Designing an antibody Fv against the quinol monooxygenase YgiN

The starting design is a 223-residue antibody Fv, modelled lying across a helical patch and the neighbouring strand of its target, the quinol monooxygenase YgiN from Bacteroidales. All structures and effects of mutations described here are computed predictions, not measurements.

Target sequence: MIKIAHITVEPSKLEEYKQILKEEIEASLCLEEGVEVLYAVWDKEHTNRFTILEKYKNQDAYDRHFVSPHLQKYFAQTKDMVLHLEIMDAIPLIDGLRMK

Starting design: VH: QVQLQESGPGLVKPSETLSLTCTVSGFPVRKHFWHWVRQAPGKGLEWLGVILGGGVTYYNTPFTSRLTISVDTSKNQFSLKLSSVTAADTAVYYCARLYNNVFDHWGQGTLVTVSS VL: EIVLTQSPDFQSVTPKEKVTITCRASQSYYSYAHWYQQKPDQSPKLLIKHTSTLESGIPSRFSGSGSGTDFTLTINSLEAEDAATYYCQQGSVFRATFGQGTKLEIK

Co-folded model of the target and the binder:
């Protein structure tokens, strides 16, 4: 199960946001076996625009991640920092998405 | 089938609190994003706020001091409270589910009139 | 904040004509726009999701297109039952923005 998240962050809050997102990603990858990929980057020309490639084992793994304490903490901490968030379902070009 | 239905008083006095409940059928309220949207008579749609599955809320800026959205997972419901209402808060209030970035299910809407 | 500006605000049309409604976003934060139909005294109904995907049960005379900041809803061969107000929407899991609406009436 592949998701793509697009996030736009308030520029004055950017450095604080990066730290919070890093902590959430590290907690998710460490604590949740069903969270397989959280690969976050930001645009070099629009440094407040993040893209996260997300991979979950299945719908149940995604549902558990959504209500996890560390993700809920992320939402609470970033509620005044995130201007926009869009999450989309995605289909991999090659069957079986792999990170080498 | 997912169904949403608003309930609550249709008349609220100025300065009091508007309180509405959305009852969700056919889907666990915990699993998605649940929104309130209103529409004043003859006007467009105005987004009020959202509650996420874990209870975190986001409110439209004009309402941050007056709006409370809550969830009751045991009753499969989510609720709206809007304090200190005026005539400007007279509207049809809709609850709606967000799924894959779209509002795919809406309640029927309930008219709330703020009047003395 | 995103502002969605629809055009036109109102249009009176003859059955069987082609109708085009535009939605322009003030910034290009979102990849997609979504379209809703609202008839008098009814809740909004999803027509088009993700810019161009028809929702199940929606007649094929409805179509959507666009990218960037410019999005279009098209009704090919308008039917009398299409008299309604149409809204575009963009947003995130944290907030939503609707266009001001476009009212279509049948002549």
């Amino acid at each position: 199960m592949i998701k793509i998240a697009h996030i736009t962050v308030e520029p004055s809050k950017l450095e604080e946001y990066k730290q919070i997102l890093k902590e959430e990603i590290e907690a998710s990858l460490c604590l949740e076996e069903g969270v397989e990929v959280l690969y976050a980057v930001w645009d070099k020309e629009h440094t407040n625009r993040f893209t996260i490639l997300e991979k979950y084992k299945n719908q149940d793994a995604y549902d558990r991640h959504f209500v996890s304490p560390h993700l809920q903490k992320y939402f609470a901490q970033t509620k005044d920092m995130v201007l926009h968030l869009e999450i989309m379902d995605a289909i991999p070009l090659i069957d079986g998405l792999r990170m080498k | 089938q997912v169904q949403l239905q608003e309930s609550g008083p249709g008349l609220v006095k100025p300065s009091e609190t508007l309180s509405l409940t959305c009852t969700v059928s056919g889907f666990p309220v915990r699993k998605h994003f649940w929104h309130w949207v209103r529409q004043a008579p003859g006007k467009g749609l105005e987004w009020l706020g959202v509650i996420l599955g874990g209870g975190v809320t986001y409110y439209n800026t004009p309402f941050t001091s007056r709006l409370t959205i809550s969830v009751d997972t045991s009753k499969n419901q989510f609720s709206l409270k809007l304090s200190s209402v005026t005539a400007a808060d007279t509207a049809v209030y809709y609850c709606a589910r967000l799924y894959n970035n779209v509002f795919d299910h809406w309640g029927q809407g309930t008219l709330v009139t703020v009047s003395s | 904040e995103i502002v969605l500006t629809q055009s036109p605000d109102f249009q009176s049309v003859t059955p069987k004509e082609k109708v085009t409604i535009t939605c322009r976003a003030s910034q290009s934060y979102y990849s997609y726009a979504h379209w809703y139909q609202q008839k008098p005294d009814q809740s909004p109904k999803l027509l088009i999701k993700h810019t161009s995907t028809l929702e199940s049960g929606i007649p094929s005379r409805f179509s959507g297109s666009g990218s960037g900041t410019d999005f279009t809803l098209t009704i090919n061969s308008l039917e009398a039952e299409d008299a309604a107000t149409y809204y575009c929407q963009q947003g995130s899991v944290f907030r939503a923005t609707f266009g001001q609406g476009t009212k279509l009436e049948i002549k």

Binder residues are marked HC for the heavy chain or LC for the light chain, and unmarked residues belong to the target. Numbering is sequential along each chain.

The first two heavy-chain loops cover the helical patch. HC R30, HC K31 and HC F33 meet target V67, D63 and F66 respectively, while CDR-H2 lies against F75, A76 and K79. The strand from target H84 to D89 is held by CDR-H3, CDR-L1 and CDR-L3, partly through hydrogen bonds to its backbone.

Round 1 tests LC S92I. This CDR-L3 serine rests against target H84 and L85 and hydrogen bonds to the L85 backbone. The mutation likely makes a far poorer binder than the starting design. The variant cannot be placed reliably on the target, but a plausible cause is that isoleucine removes the hydroxyl and adds bulk close to the strand.

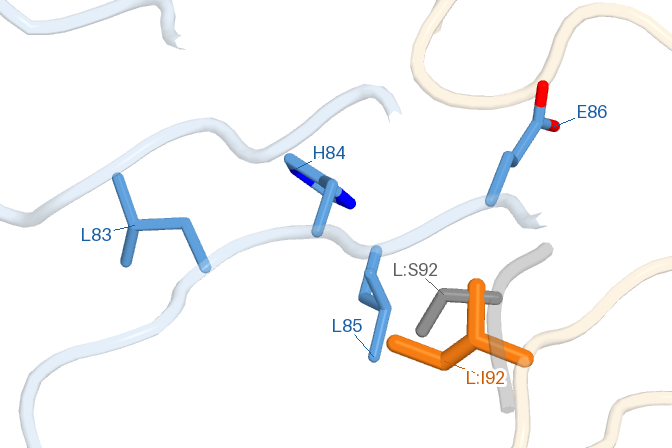
LC S92I, with the old side chain in gray, the new one in orange and target L83, H84, L85 and E86 in blue. Each close-up shows one of several predicted models, with close polar atoms joined by dashes; a bond that most other predictions lack is treated as absent in the text.

Round 2 tests HC N101L in CDR-H3, where the asparagine hydrogen bonds to the backbone of target I87. In this variant, predicted binding is much weaker than in the starting design, and no dependable complex emerges. Leucine is near asparagine in size but has no amide, which suggests that polarity matters here.

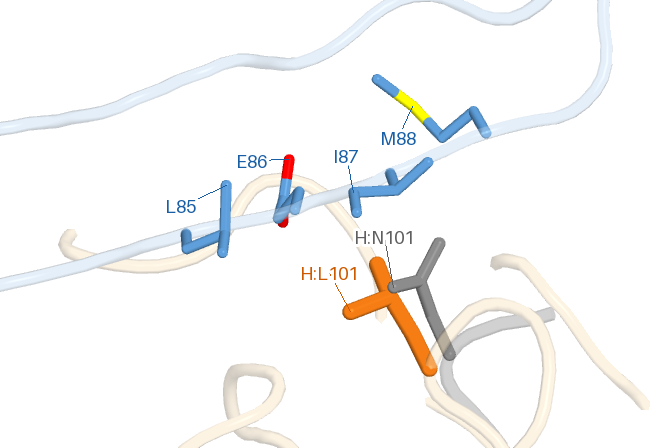
HC N101L beside target L85, E86, I87 and M88.

Round 3 returns to the serine bonded to the backbone of target L85, with LC S92R. After this mutation, the expected affinity is far lower. The binding geometry is uncertain. Arginine can donate hydrogen bonds, but it is probably too long to do so from the space a serine occupies.

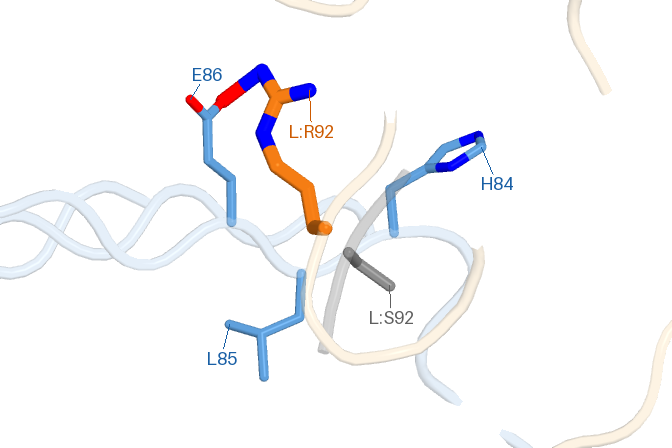
LC S92R beside target H84, L85 and E86.

Round 4 tests HC N100D, changing a CDR-H3 asparagine that hydrogen bonds to target D89. According to the model, the mutation probably impairs recognition severely, so the starting design stays. No trustworthy contacts can be read from the variant. Aspartate preserves the shape of asparagine, so the likely trouble is a negative charge, with no side-chain donor, facing the carboxylate of D89.

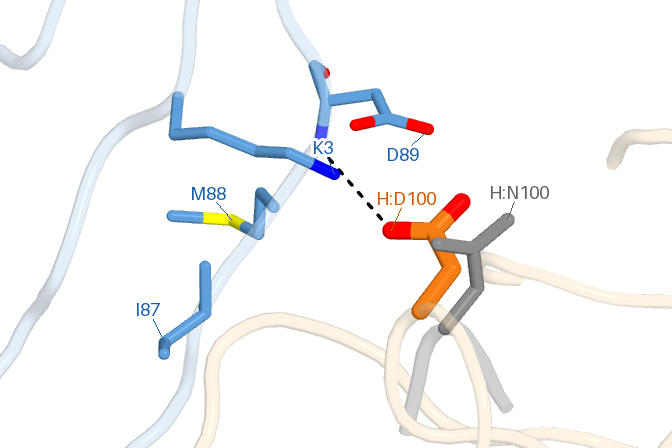
HC N100D with target K3, I87, M88 and D89.

Round 5 tests HC K31L. The CDR-H1 lysine lies against target D63 and forms a salt bridge with it. This variant is predicted to bind far more strongly than the starting design and becomes the best design so far. Leucine gives up the salt bridge but still touches D63. An exposed ion pair often repays little of the cost of shedding water, and a nonpolar side chain may better suit a helix that also presents F66 and V67.

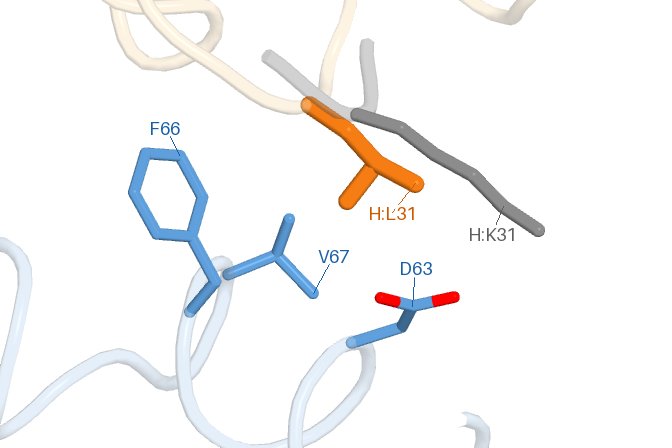
HC K31L with target D63, F66 and V67.

Round 6 repeats LC S92I, now with HC K31L in place and the serine simply touching target L85. The model estimates that the mutation greatly diminishes binding, and it is dropped. Isoleucine contacts H84, L85 and E86. Touching more of the target need not mean fitting it better, and the branched side chain may be crowding the strand.

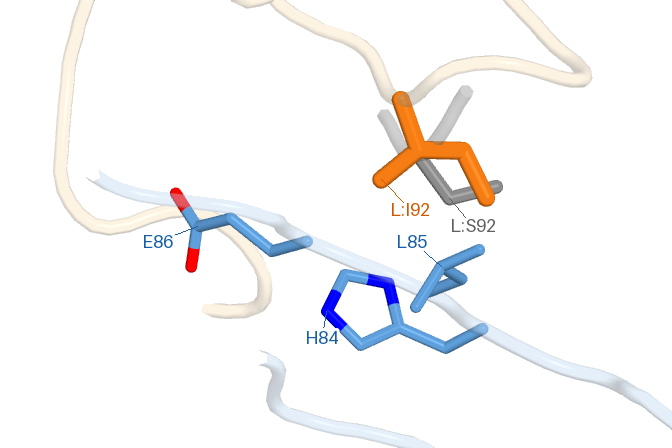
LC S92I against target H84, L85 and E86.

Round 7 tests HC V56W in CDR-H2, where valine sits against target F75 and A76. The result is likely a much poorer binder than the best design so far. Tryptophan keeps F75 but loses A76, and LC F94 loses its contact with target V82. The large ring probably fits the helix badly enough to disturb a neighbouring loop.

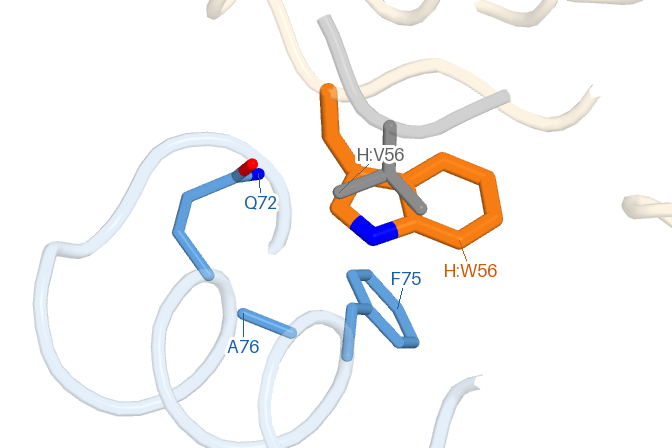
HC V56W with target Q72, F75 and A76.

Round 8 tests HC N101Y, again replacing the asparagine bonded to the backbone of target I87. The modelled hold on the target is far weaker than in the best design so far. The variant has no reliable placement. Taken with the leucine result, this suggests a need for a side chain both compact and polar, since tyrosine carries its hydroxyl much farther out.

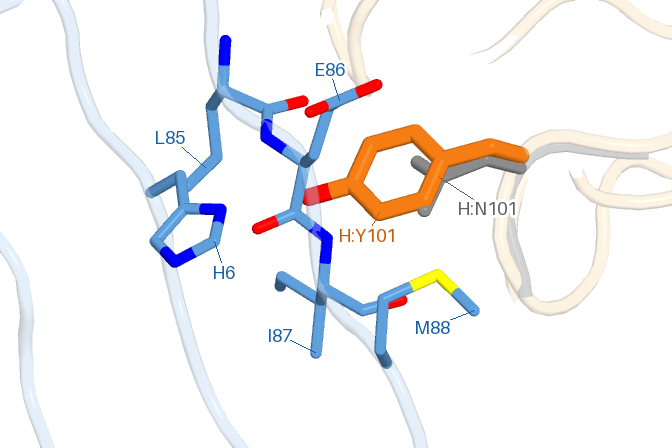
HC N101Y, laid onto the earlier design's pose, with target H6, L85, E86, I87 and M88.

Round 9 tests LC G91L at a CDR-L3 glycine that only grazes target E86. With this mutation, the predicted affinity is much lower. The model settles on no clear complex. Leucine may be too large for the space, or may distort the loop that presents LC S92 and LC V93 to the strand.

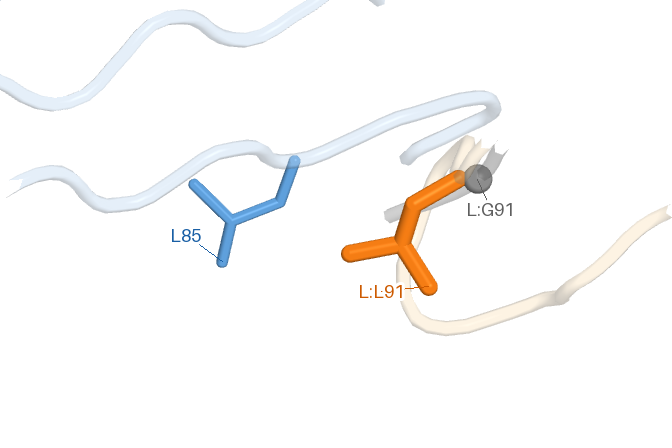
LC G91L, laid onto the earlier design's pose, with target L85.

Round 10 tests LC S31T in CDR-L1, where the serine's backbone hydrogen bonds to target E86. The model indicates that recognition is probably about unchanged, and serine is retained. Threonine also hydrogen bonds to E86, so either small hydroxyl-bearing residue appears to serve.

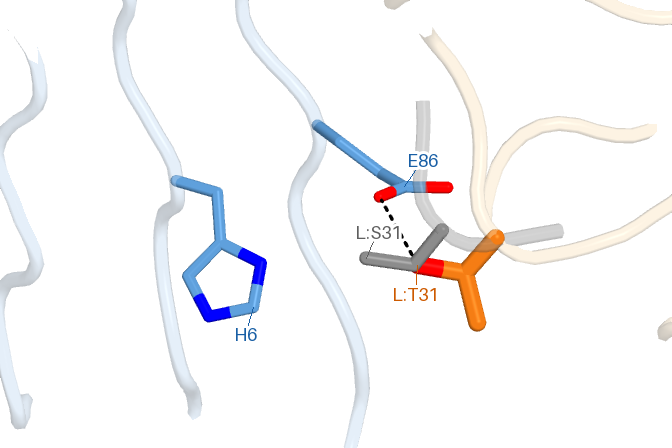
LC S31T with target H6 and E86.

Round 11 combines LC H50L and LC S92V. The CDR-L2 histidine has no consistent contact with the target, while the serine touches target L85. This variant is expected to bind more weakly than the best design so far, and neither mutation is kept. LC L50 finds no steady partner either, and LC V92 touches E86 instead of L85. A penalty for valine would agree with the other replacements of this serine, but the two mutations cannot be judged separately.

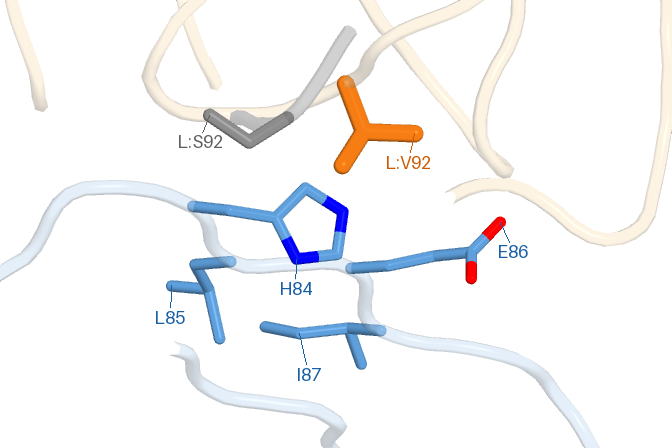
LC S92V with target H84, L85, E86 and I87.

Round 12 tests HC G54L, at a CDR-H2 glycine that just brushes target Q72. The model estimates little change in binding, so glycine stays. Leucine reaches both V67 and Q72. The contacts alone do not explain why the added packing brings no gain.

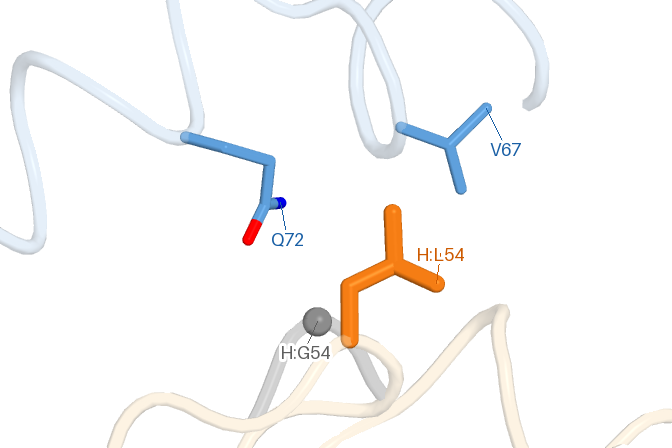
HC G54L with target V67 and Q72.

Round 13 tests LC Y30S. The CDR-L1 tyrosine lies against target H84 and hydrogen bonds to it. The mutation likely makes a better binder than the best design so far, and it is carried forward with HC K31L. Serine exchanges the H84 contacts for a hydrogen bond to E86. A short hydroxyl is a good partner for a carboxylate, and removing the ring may let the loop settle more comfortably on the strand.

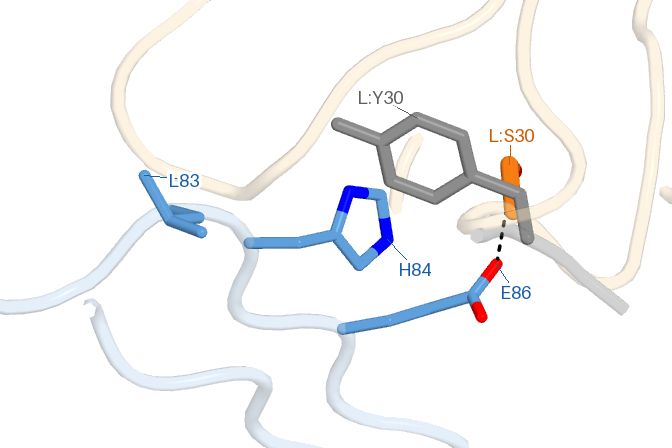
LC Y30S with target L83, H84 and E86.

Round 14 tests HC Y58K in CDR-H2, where tyrosine leans on target K79. In this variant, computed binding is stronger than in the best design so far, and the lysine is kept. It forms a salt bridge with target D80. Elsewhere, LC Y29 gains contact with L83, LC F94 trades V82 for F75 and K79, and LC V93 loses I87. The new charge pair is a likely source of the gain, although the altered light-chain packing may contribute.

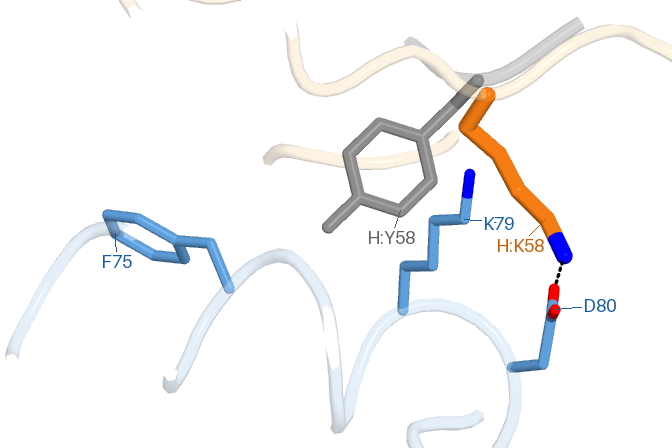
HC Y58K with target F75, K79 and D80.

Round 15 combines HC R30Y and LC G91A. The CDR-H1 arginine rests on target V67, and the CDR-L3 glycine lightly touches H84 and E86. After these mutations, the predicted affinity is higher, and both join the best design so far. HC Y30 still covers V67, while LC A91 only grazes H84.

CDR-H3 adjusts as well. HC N100 now lies against target D89, and its hydrogen bond moves from that residue's side chain to its backbone. HC N101 gains contact with M88 as its side chain releases the I87 backbone, and LC H50 loses a contact it had with M88 in the preceding design. Tyrosine may offer V67 a better nonpolar surface, and alanine may steady its loop without the bulk of leucine, but neither can be credited alone.

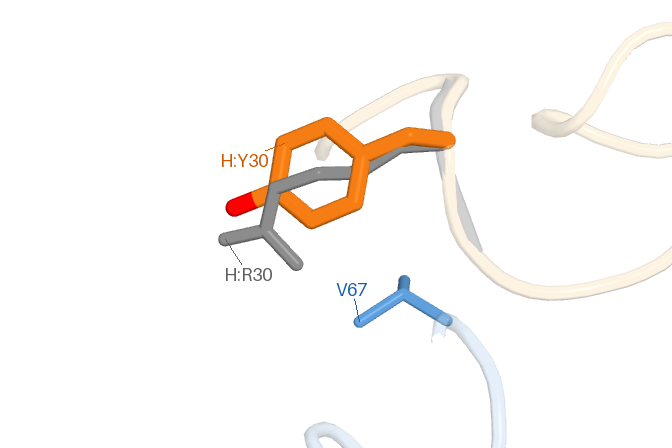
HC R30Y beside target V67.

Round 16 tests HC V56I, revisiting the valine on target F75 and A76. By the model's account, the mutation probably leaves recognition much as it was, and valine stays. Isoleucine keeps both contacts and adds Q72. The site seems to accept a slightly larger aliphatic group, unlike the tryptophan ring, without rewarding it.

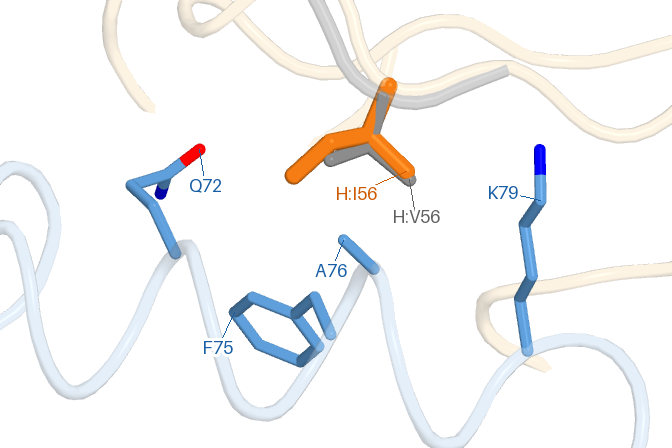
HC V56I with target Q72, F75, A76 and K79.

Round 17 combines HC P28D and HC L52D. The CDR-H1 proline makes no lasting target contact, whereas the CDR-H2 leucine presses against target F75. This variant is predicted to bind far more weakly than the best design so far and is set aside. Its position on the target is unresolved. Burying a carboxylate against F75 is a plausible cost, but losing the proline could also unsettle CDR-H1.

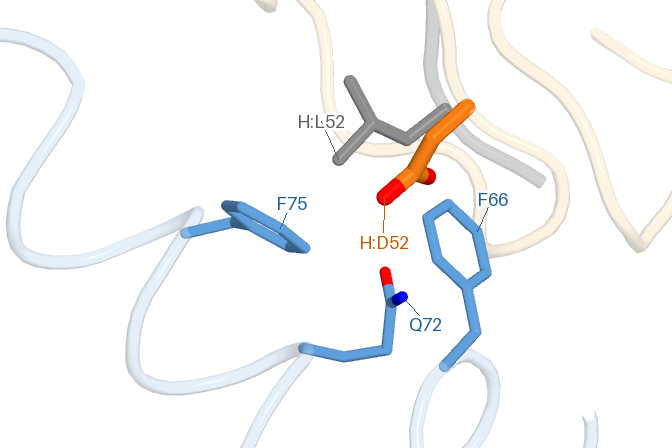
HC L52D, laid onto the earlier design's pose, with target F66, Q72 and F75.

Round 18 tests LC F94L. This CDR-L3 phenylalanine spans helix and strand, touching target F75, K79 and L85. The model estimates that the mutation diminishes binding, so phenylalanine stays. Leucine reaches only K79. HC N100 also loses its packing and hydrogen bond with D89, and HC N101 loses M88. The ring's reach probably helps seat the binder on both surfaces at once.

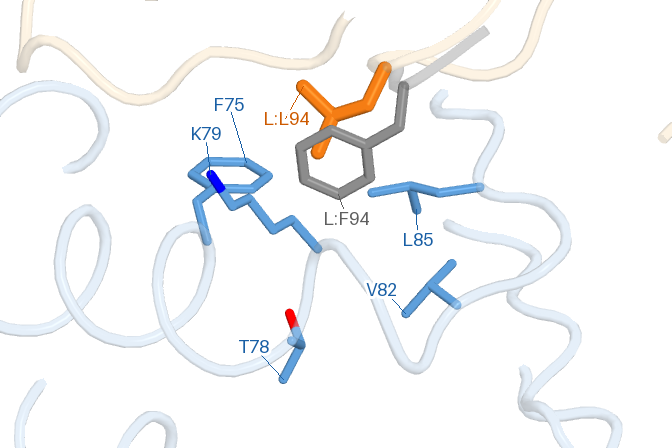
LC F94L with target F75, T78, K79, V82 and L85.

The best design overall is that of round 15, carrying HC R30Y, HC K31L, HC Y58K, LC Y30S and LC G91A. It is predicted to bind far better than the starting design, and its interface is modelled with confidence.

Final design: VH: QVQLQESGPGLVKPSETLSLTCTVSGFPVYLHFWHWVRQAPGKGLEWLGVILGGGVTKYNTPFTSRLTISVDTSKNQFSLKLSSVTAADTAVYYCARLYNNVFDHWGQGTLVTVSS VL: EIVLTQSPDFQSVTPKEKVTITCRASQSYSSYAHWYQQKPDQSPKLLIKHTSTLESGIPSRFSGSGSGTDFTLTINSLEAEDAATYYCQQASVFRATFGQGTKLEIK

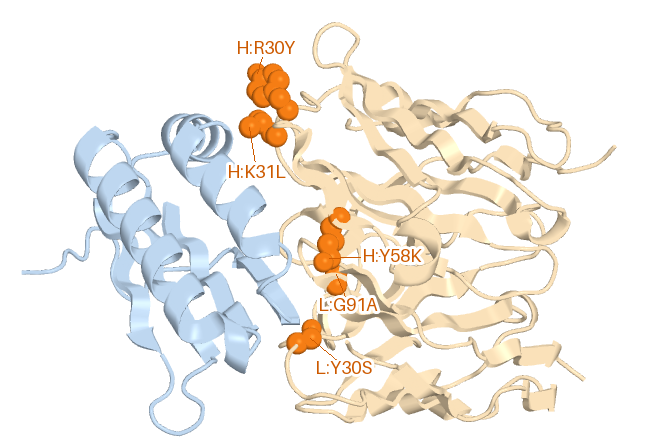
The whole final complex, with the target in pale blue, the binder in pale orange and the side chains that differ from the start as orange spheres.

On the target's helical patch, the predictions favor largely nonpolar side chains of fitting size. HC L31 lies on D63 and F66, HC Y30 covers V67, and HC F33, HC L52 and a valine or isoleucine at HC 56 gather around F75. An aromatic ring at LC 94 links this patch to L85. Lysine is favored at HC 58, where it reaches D80 in a target loop, whereas leucine is much preferred to lysine at HC 31.

Along the strand, the predictions favor compact polar residues that can hydrogen bond at close range. These are serine at LC 92 for the L85 backbone, small hydroxyl-bearing residues at LC 30 and LC 31 near E86, and asparagines at HC 100 and HC 101 for the stretch from E86 to D89. They disfavor bulk at LC 91 and LC 92, leucine or tyrosine at HC 101, tryptophan at HC 56, and a negative charge facing D89 or, less certainly, F75.